User: The target is thiamine-monophosphate kinase from Actinomycetes, possibly a single domain of it: MSAEFELIDRITRDLSVGDDVMLSVGDDAAVLRFSGDTVVTTDLLIENVHFKRQWSSARAVGRKAVAVNVSDVEAMGARPSSVVVALAFPKDLDQEWVAEFEDGVKEECATAGVSLVGGDLSSASAIAICVTAIGDLEGRRPITRGGAKAGEVVAVKGNLGWSAAGLTVLQRGFGSPKDMVAEHLTPSVPYGQGIVASDAGATAMLDISDGLLADLGHLCERSGVGIDVDTSLLEIPDGVSRVAAATGKNPLGFVIAGGEDHALAATFRNEAVVPKGWRVVGTVNDSGAVTVDGEPWEGSAGWDHFA

The starting design is a 66-residue minibinder: SDNSPARQLRMLIVNIAIYKFVKAAFRGGADEATDEFMLQFLREQFGLDDDMMAEARQLLEYYKAQ

A model of the two together, with the target as the first chain:
Amino acid sequence: MSAEFELIDRITRDLSVGDDVMLSVGDDAAVLRFSGDTVVTTDLLIENVHFKRQWSSARAVGRKAVAVNVSDVEAMGARPSSVVVALAFPKDLDQEWVAEFEDGVKEECATAGVSLVGGDLSSASAIAICVTAIGDLEGRRPITRGGAKAGEVVAVKGNLGWSAAGLTVLQRGFGSPKDMVAEHLTPSVPYGQGIVASDAGATAMLDISDGLLADLGHLCERSGVGIDVDTSLLEIPDGVSRVAAATGKNPLGFVIAGGEDHALAATFRNEAVVPKGWRVVGTVNDSGAVTVDGEPWEGSAGWDHFA
Amino acid sequence: SDNSPARQLRMLIVNIAIYKFVKAAFRGGADEATDEFMLQFLREQFGLDDDMMAEARQLLEYYKAQ
């Protein structure tokens, strides 16, 4: 087995870094230079809680670890800059798994336009990953969950329902549709769209992690508003419809209540300012609740989100 | 007694990490052994002392009760 030093050297070789990185790997810390306020977030991926090796390659896990953290920076309206990745793993884990994990991290960093500026390797009884993501507001105000006002519109950028459909397939012991499974294993984060929403005057924003209705509920609580989702404005992808049919589930439930989409949801003062490529899905009102076509959604809040 | 900005930042990050851990668990949730594993991982990654660990445990129980 290669020495731990040789593994670390393989992982850190040929790192690319952005212009905001003044000092990268190889010292006690990295040094970043930003022009605005800093956004910092962290997220954990724990083996058998957030991913399974039987479902996901090491490369896909590495990509997911970056993607889900950068999504949170996007949701604040900041430019994602850098990540620090800590990996703990059992002593008997194949070190090629670790190398492929780090390749996945590097690949997603390149896709997101962020720099890998630090990391740590340690021992544990299971695989655990901690990613800290850092972004630059560049003089923008952060877009919180608390800025929505009645009369505004709600719009979404990114995929809805794909990840939940993929998870359902995996839990049933299948591997198809492959595009739904792939979306669950590594979500497609709409990189750059947090700034696009901010520059268009988004009044509140978040990423969709618990499901569209659940996350809009958090927005309503923080803003003191209600939101009505108009199902005629939603698209149900063919893959979602096929999974719903095969599993006896309501296809709409995947789109509005399925988790781990990592799309962005934002409110805008009116439809005219919603950025190109965003889809209006509802309106903000004074009801204090999230409704679907004017009615409470009976499959939500402590219930089977897919029934 | 130590309310330094560095301590406050570490606990903010830990708070965020625990919240997301609870929210992102597979359907069926995490068991007590997994919760303890996660807490010890955070302890090592962020250098948490015993008081910070007590706060982290309280945060975990708070979010699980939501």
């Amino acid at each position: 087995m290669s020495a731990e030093f040789e593994l670390i050297d393989r992982i850190t070789r040929d790192l690319s870094v952005g212009d905001d990185v003044m000092l990268s790997v190889g010292d006690d810390a990295a040094v970043l230079r930003f022009s605005g306020d800093t956004v910092v977030t962290t997220d954990l991926l724990i083996e058998n809680v957030h991913f399974k090796r039987q479902w996901s390659s090491a490369r896909a896990v590495g990509r997911k670890a970056v993607a889900v953290n950068v999504s949170d920076v996007e949701a604040m309206g900041a430019r994602p800059s850098s990540v620090v990745v800590a990996l703990a793993f059992p002593k008997d884990l194949d070190q090629e798994w670790v190398a492929e994990f780090e390749d996945g991290v590097k690949e997603e960093c390149a896709t997101a336009g962020v720099s890998l500026v630090g990391g740590d390797l340690s021992s544990a009884s299971a695989i655990a990953i901690c990613v800290t993501a850092i972004g630059d507001l560049e003089g923008r105000r952060p877009i919180t969950r608390g800025g929505a006002k009645a009369g505004e519109v709600v719009a979404v950028k990114g995929n809805l329902g794909w990840s939940a459909a993929g998870l359902t397939v995996l839990q049933r012991g299948f591997g198809s549709p492959k595009d739904m499974v792939a979306e669950h294993l590594t979500p497609s984060v709409p990189y750059g769209q947090g700034i696009v929403a901010s520059d268009a005057g988004a009044t509140a924003m978040l990423d969709i992690s618990d499901g569209l209705l659940a996350d809009l509920g958090h927005l309503c609580e923080r803003s003191g508003v209600g939101i009505d989702v108009d199902t005629s404005l939603l698209e149900i992808p063919d893959g979602v419809s096929r999974v719903a049919a095969a599993t006896g589930k309501n296809p709409l439930g995947f789109v509005i209540a399925g988790g781990e989409d990592h799309a962005l949801a934002a409110t805008f003062r009116n439809e005219a300012v919603v950025p190109k490529g965003w889809r209006v899905v509802g309106t903000v009102n004074d009801s204090g609740a999230v409704t679907v076509d004017g009615e409470p959604w009976e499959g939500s809040a402590g219930w089977d989100h897919f029934a | 007694s130590d309310n330094s900005p560095a301590r406050q930042l570490r606990m903010l990050i830990v708070n965020i990490a625990i919240y997301k851990f609870v929210k992102a668990a597979f359907r069926g949730g995490a068991d007590e052994a997994t919760d303890e594993f996660m807490l010890q991982f955070l302890r090592e990654q962020f250098g948490l002392d015993d008081d910070m660990m007590a706060e982290a445990r309280q945060l975990l129980e708070y979010y699980k009760a939501q």

Where does it sit?

Reply: Its first two helices lie against target strands carrying Thr42, Leu44, Ile46, Ala86, Ala88, Ala128 and Cys130, a mostly nonpolar surface bordered by loops and charged residues. All structures and outcomes here are computed predictions, untested by experiment.

User: What does p.Gln45Val do in helix 2?

Reply: It ranks better and becomes the reference, the design that subsequent changes build on and are compared with. Binder Gln45 rests against target Ala86, while valine touches both Ala86 and Cys130. A compact nonpolar side chain probably suits this patch better than an amide. Elsewhere, binder Lys23 comes near the likewise positive target Arg145.

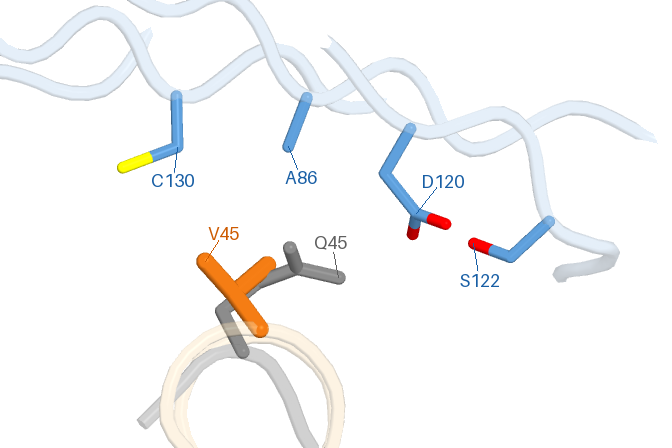
The p.Gln45Val change, with the old side chain gray, the new one orange, and target residues, including Ala86 and Cys130, blue. Only one of the repeated predictions is pictured each time, with dashes for its possible hydrogen bonds; the text counts only contacts that most of the models share.

User: And p.Phe37Ala, in the same helix?

Reply: This variant is predicted to bind more weakly. Binder Phe37 nestles among target Ile46, Ala124, Ala126 and Ala128, a space a methyl group presumably cannot fill. The variant has no reliable placement on the target, so its contacts are unknown.

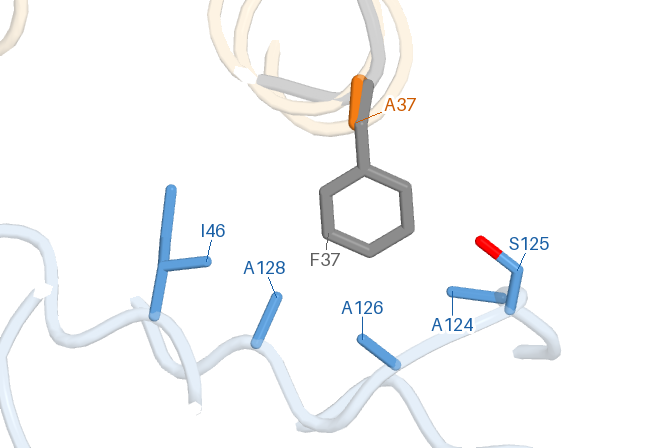
The p.Phe37Ala change beside target Ile46, Ala124, Ala126 and Ala128.

User: What about p.Phe37Arg?

Reply: It ranks far worse, again without a trustworthy pose. Arginine has bulk, but its charge is probably unwelcome among the nonpolar target residues that surround the phenyl ring. Phe37 stays.

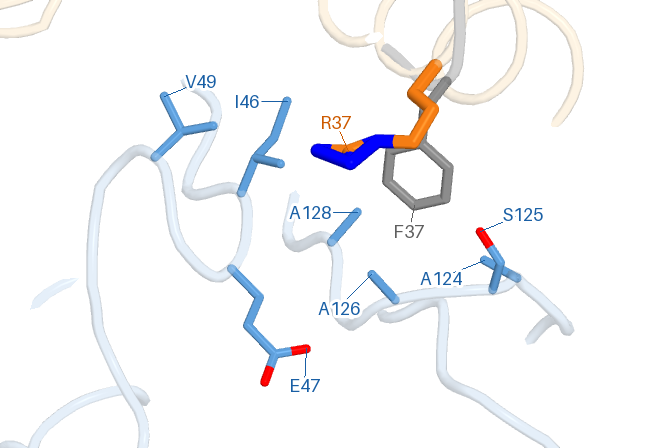
The p.Phe37Arg change near target Ile46, Glu47, Ala124 and Ala128.

User: How does p.Glu44His fare?

Reply: It ranks about level, so the reference stands. Glu44, in binder helix 2, has no stable partner. Histidine hydrogen-bonds to target Asp120 and Ser122, and binder Phe41 gains contact with target Ala86. The new polar bonds may only repay the cost of displacing water.

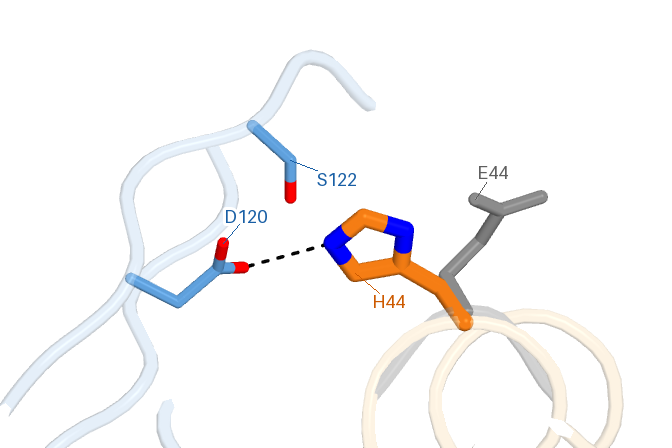
The p.Glu44His change with target Asp120 and Ser122.

User: What happens with p.Ala17Gly, in helix 1?

Reply: Predicted binding is essentially unchanged, and alanine is retained. Binder Ala17 sits against target Leu44, whereas glycine only grazes Thr42 and Leu44. The methyl contact appears to contribute little.

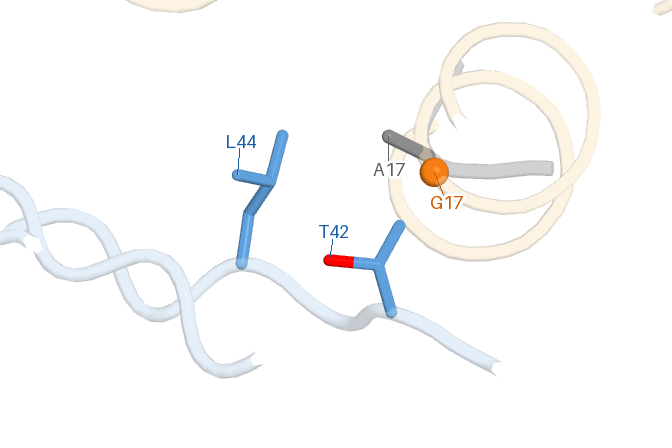
The p.Ala17Gly change opposite target Thr42 and Leu44.

User: Suppose p.Ala24Glu, p.Phe26Ala and p.Val45Ile come together?

Reply: The variant ranks about the same, and none is carried forward. In binder helix 1, Ala24 hardly reaches target His50, while glutamate hydrogen-bonds to it but also approaches the negative target Asp43. Shortening binder Phe26 removes its contacts with target Val49, His50 and Trp55. Binder Ile45 keeps valine's partners, Ala86 and Cys130. Gains and losses could be cancelling.

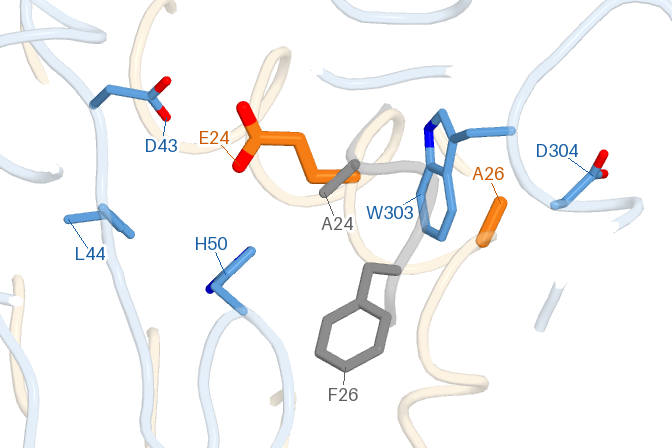
The p.Phe26Ala and p.Ala24Glu changes near target Asp43, His50 and Trp303, with the old binder overlaid on the new pose.

User: And p.Phe26Met alone?

Reply: The ranking hardly moves, leaving the reference as it is. Methionine keeps no lasting hold on the ring's target partners, Val49, His50 and Trp55. Together with the previous variant, this suggests those contacts are dispensable.

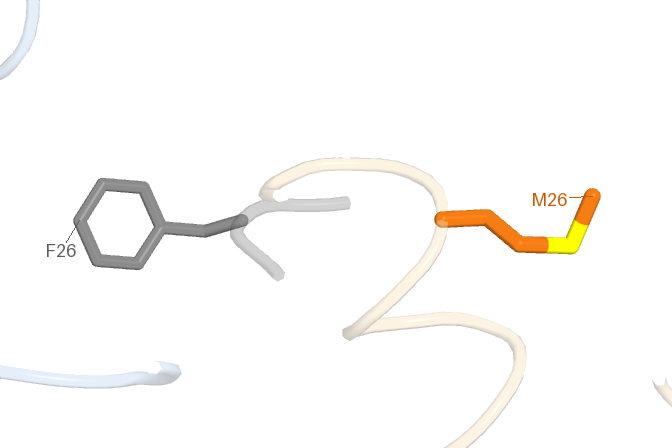
The p.Phe26Met change, with the old binder superimposed on the new pose.

User: What comes of combining p.Arg27Val, p.Phe37Val and p.Phe41Ile?

Reply: They are predicted to destabilize the complex greatly and are dropped. Arg27, in binder helix 1, has no consistent contact in the reference. Phe37 fills its patch by target Ile46, however, and Phe41, a turn along helix 2, spans target Leu44, Ala88, Ala128, Ile129 and Cys130. Shrinking both rings plausibly strips away central packing, but the variant cannot be placed with confidence, and no single change can be blamed.

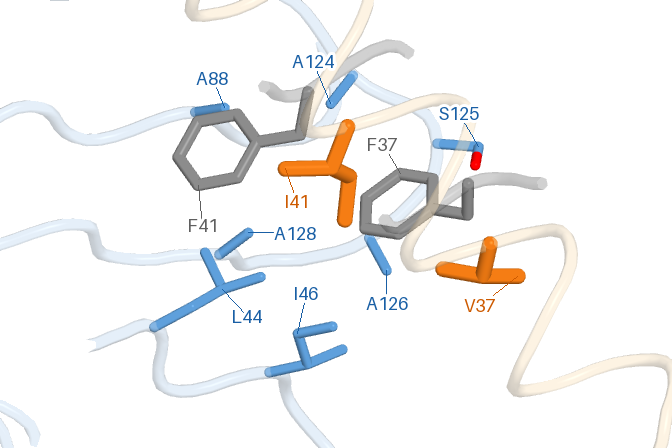
The p.Phe41Ile and p.Phe37Val changes over target Leu44, Ile46, Ala88 and Ala128.

User: How about p.Ile13Leu, in helix 1?

Reply: This one is predicted to bind more tightly and becomes the reference. Both side chains lie against target Val40 and Thr42, so the contacts do not explain the gain. Leucine's greater preference for helices may contribute.

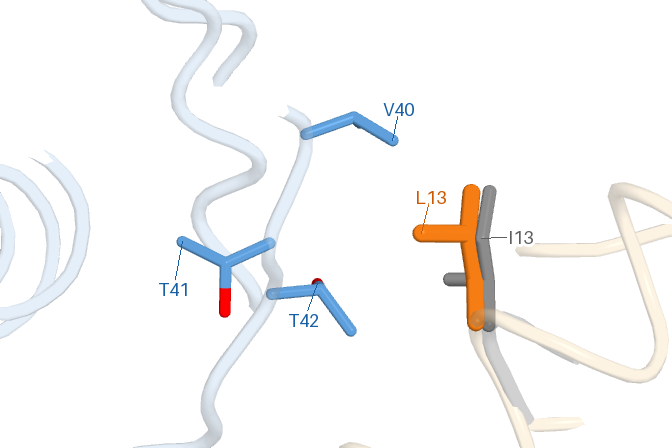
The p.Ile13Leu change alongside target Val40, Thr41 and Thr42.

User: What do p.Phe26Ile, p.Gly29Ile and p.Phe41Trp do together?

Reply: They rank far worse, with no dependable pose, and the reference holds. Beforehand, binder Phe26 touches target Val49 and His50, loop residue Gly29 brushes Val49, and Phe41 occupies the patch around target Leu44 and Cys130. Tryptophan may be too large there, or the binder loop may need glycine's flexibility. This variant cannot separate those possibilities.

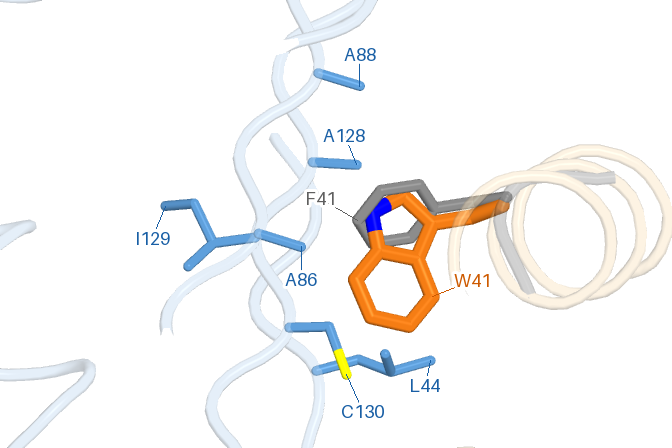
The p.Phe41Trp change among target Leu44, Ala88, Ala128 and Cys130, with the variant laid onto the earlier pose.

User: And p.Gly28Asn with p.Asp35Gln and p.Glu44His?

Reply: The combination is predicted to stabilize the complex, so all three enter the reference. None of the original residues has a stable target contact. Asn28, at the end of binder helix 1, leans on target Val49 and hydrogen-bonds to its backbone. In helix 2, Gln35 remains unengaged, while His44 again bonds to target Asp120 and Ser122. Binder Lys23 loses a salt bridge to target Asp215. Since p.Glu44His alone is neutral on an earlier reference, Asn28 is a plausible contributor, but the credit belongs to the set.

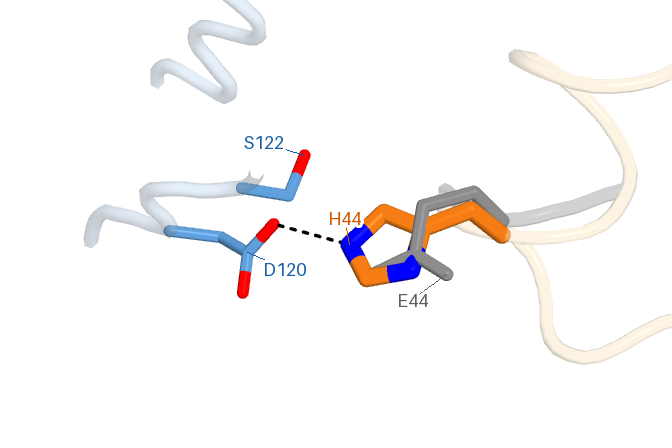
The p.Glu44His change in this combination, facing target Asp120 and Ser122.

User: What is the effect of p.Phe41Asn?

Reply: Binding is predicted to be far weaker, so phenylalanine remains. Its ring covers target Leu44, Ala86, Ala88, Ala128, Ile129 and Cys130, a surface asparagine only skims. Binder Ala17 also loses target Leu44, although Lys23 regains its bridge to Asp215. A short polar amide seems a poor substitute on this broad hydrophobic patch.

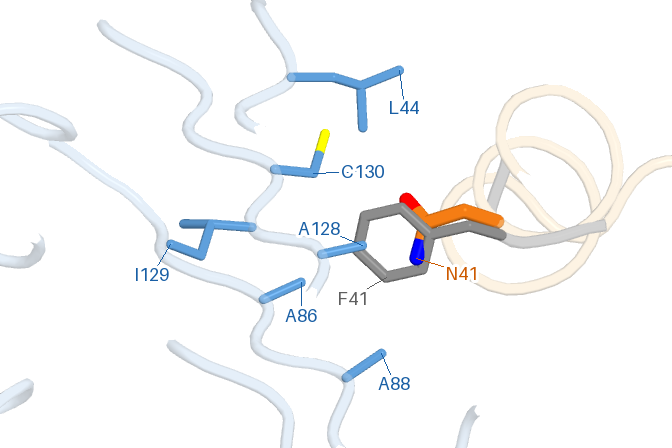
The p.Phe41Asn change amid target Leu44, Ala88, Ala128 and Cys130.

User: How does p.Ala17Ile compare?

Reply: It ranks far worse and is not kept. Isoleucine retains alanine's contact with target Leu44 and adds Thr42, while binder Lys23 loses a salt bridge to target Asp210. Given that glycine is tolerated, the likely problem is bulk that shifts helix 1. Added contacts need not mean a better fit.

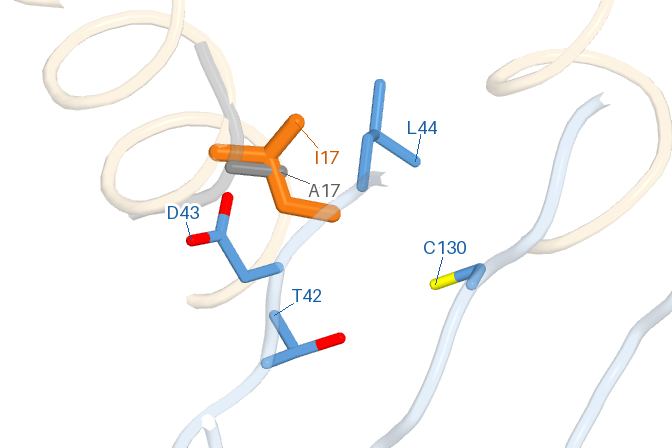
The p.Ala17Ile change next to target Thr42, Asp43, Leu44 and Cys130.

User: And p.Val45Leu?

Reply: It is predicted to destabilize the complex greatly, so valine stays. Valine meets target Ala86 and Cys130, but leucine keeps only Cys130, and neighbouring binder Phe46 loses its own contact there. Isoleucine keeps both partners in the earlier combination, which suggests that branching close to the backbone fits this spot.

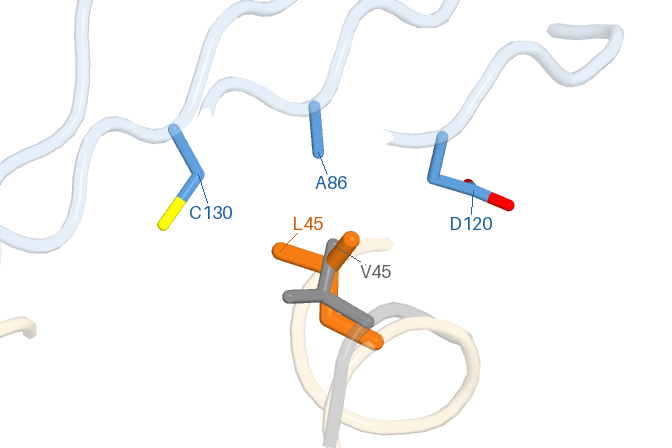
The p.Val45Leu change near target Ala86, Asp120 and Cys130.

User: Which design is best overall?

Reply: The one carrying p.Ile13Leu, p.Gly28Asn, p.Asp35Gln, p.Glu44His and p.Gln45Val. It ranks far better than the start, and its interface is confidently predicted.

Its sequence is: SDNSPARQLRMLLVNIAIYKFVKAAFRNGADEATQEFMLQFLRHVFGLDDDMMAEARQLLEYYKAQ

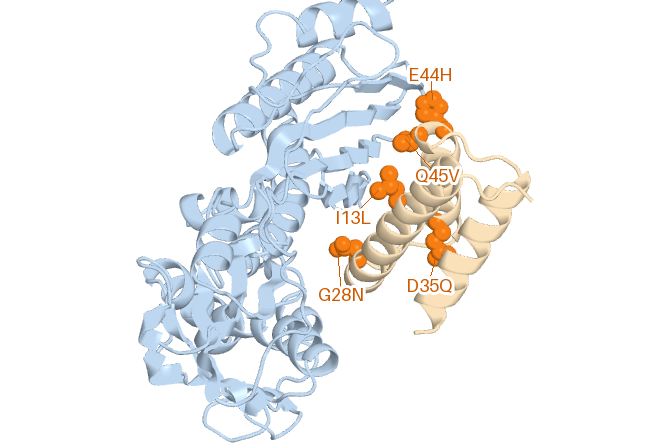
The whole final complex, with the target pale blue, the binder pale orange, and side chains that differ from the start as orange spheres.

User: What does this target want from a binder?

Reply: The predictions favor phenylalanine at binder positions 37 and 41, covering the nonpolar strands, with Met38, Leu42 and Phe46 alongside. They also favor compact, branched valine at 45, leucine at 13 and a small residue at 17. Binder Lys20 forms a salt bridge with target Asp72 and hydrogen bonds to Thr41 and the Thr42 backbone, though no variant probes it. At the edges, hydrogen-bonding Asn28 and His44 are favored as a set with Gln35, while Phe26 appears replaceable.

The changes to avoid are a tiny or positively charged residue at 37, a small polar one at 41, bulk at 17 and leucine at 45. Combinations that shrink both central rings or include tryptophan at 41 also rank far worse.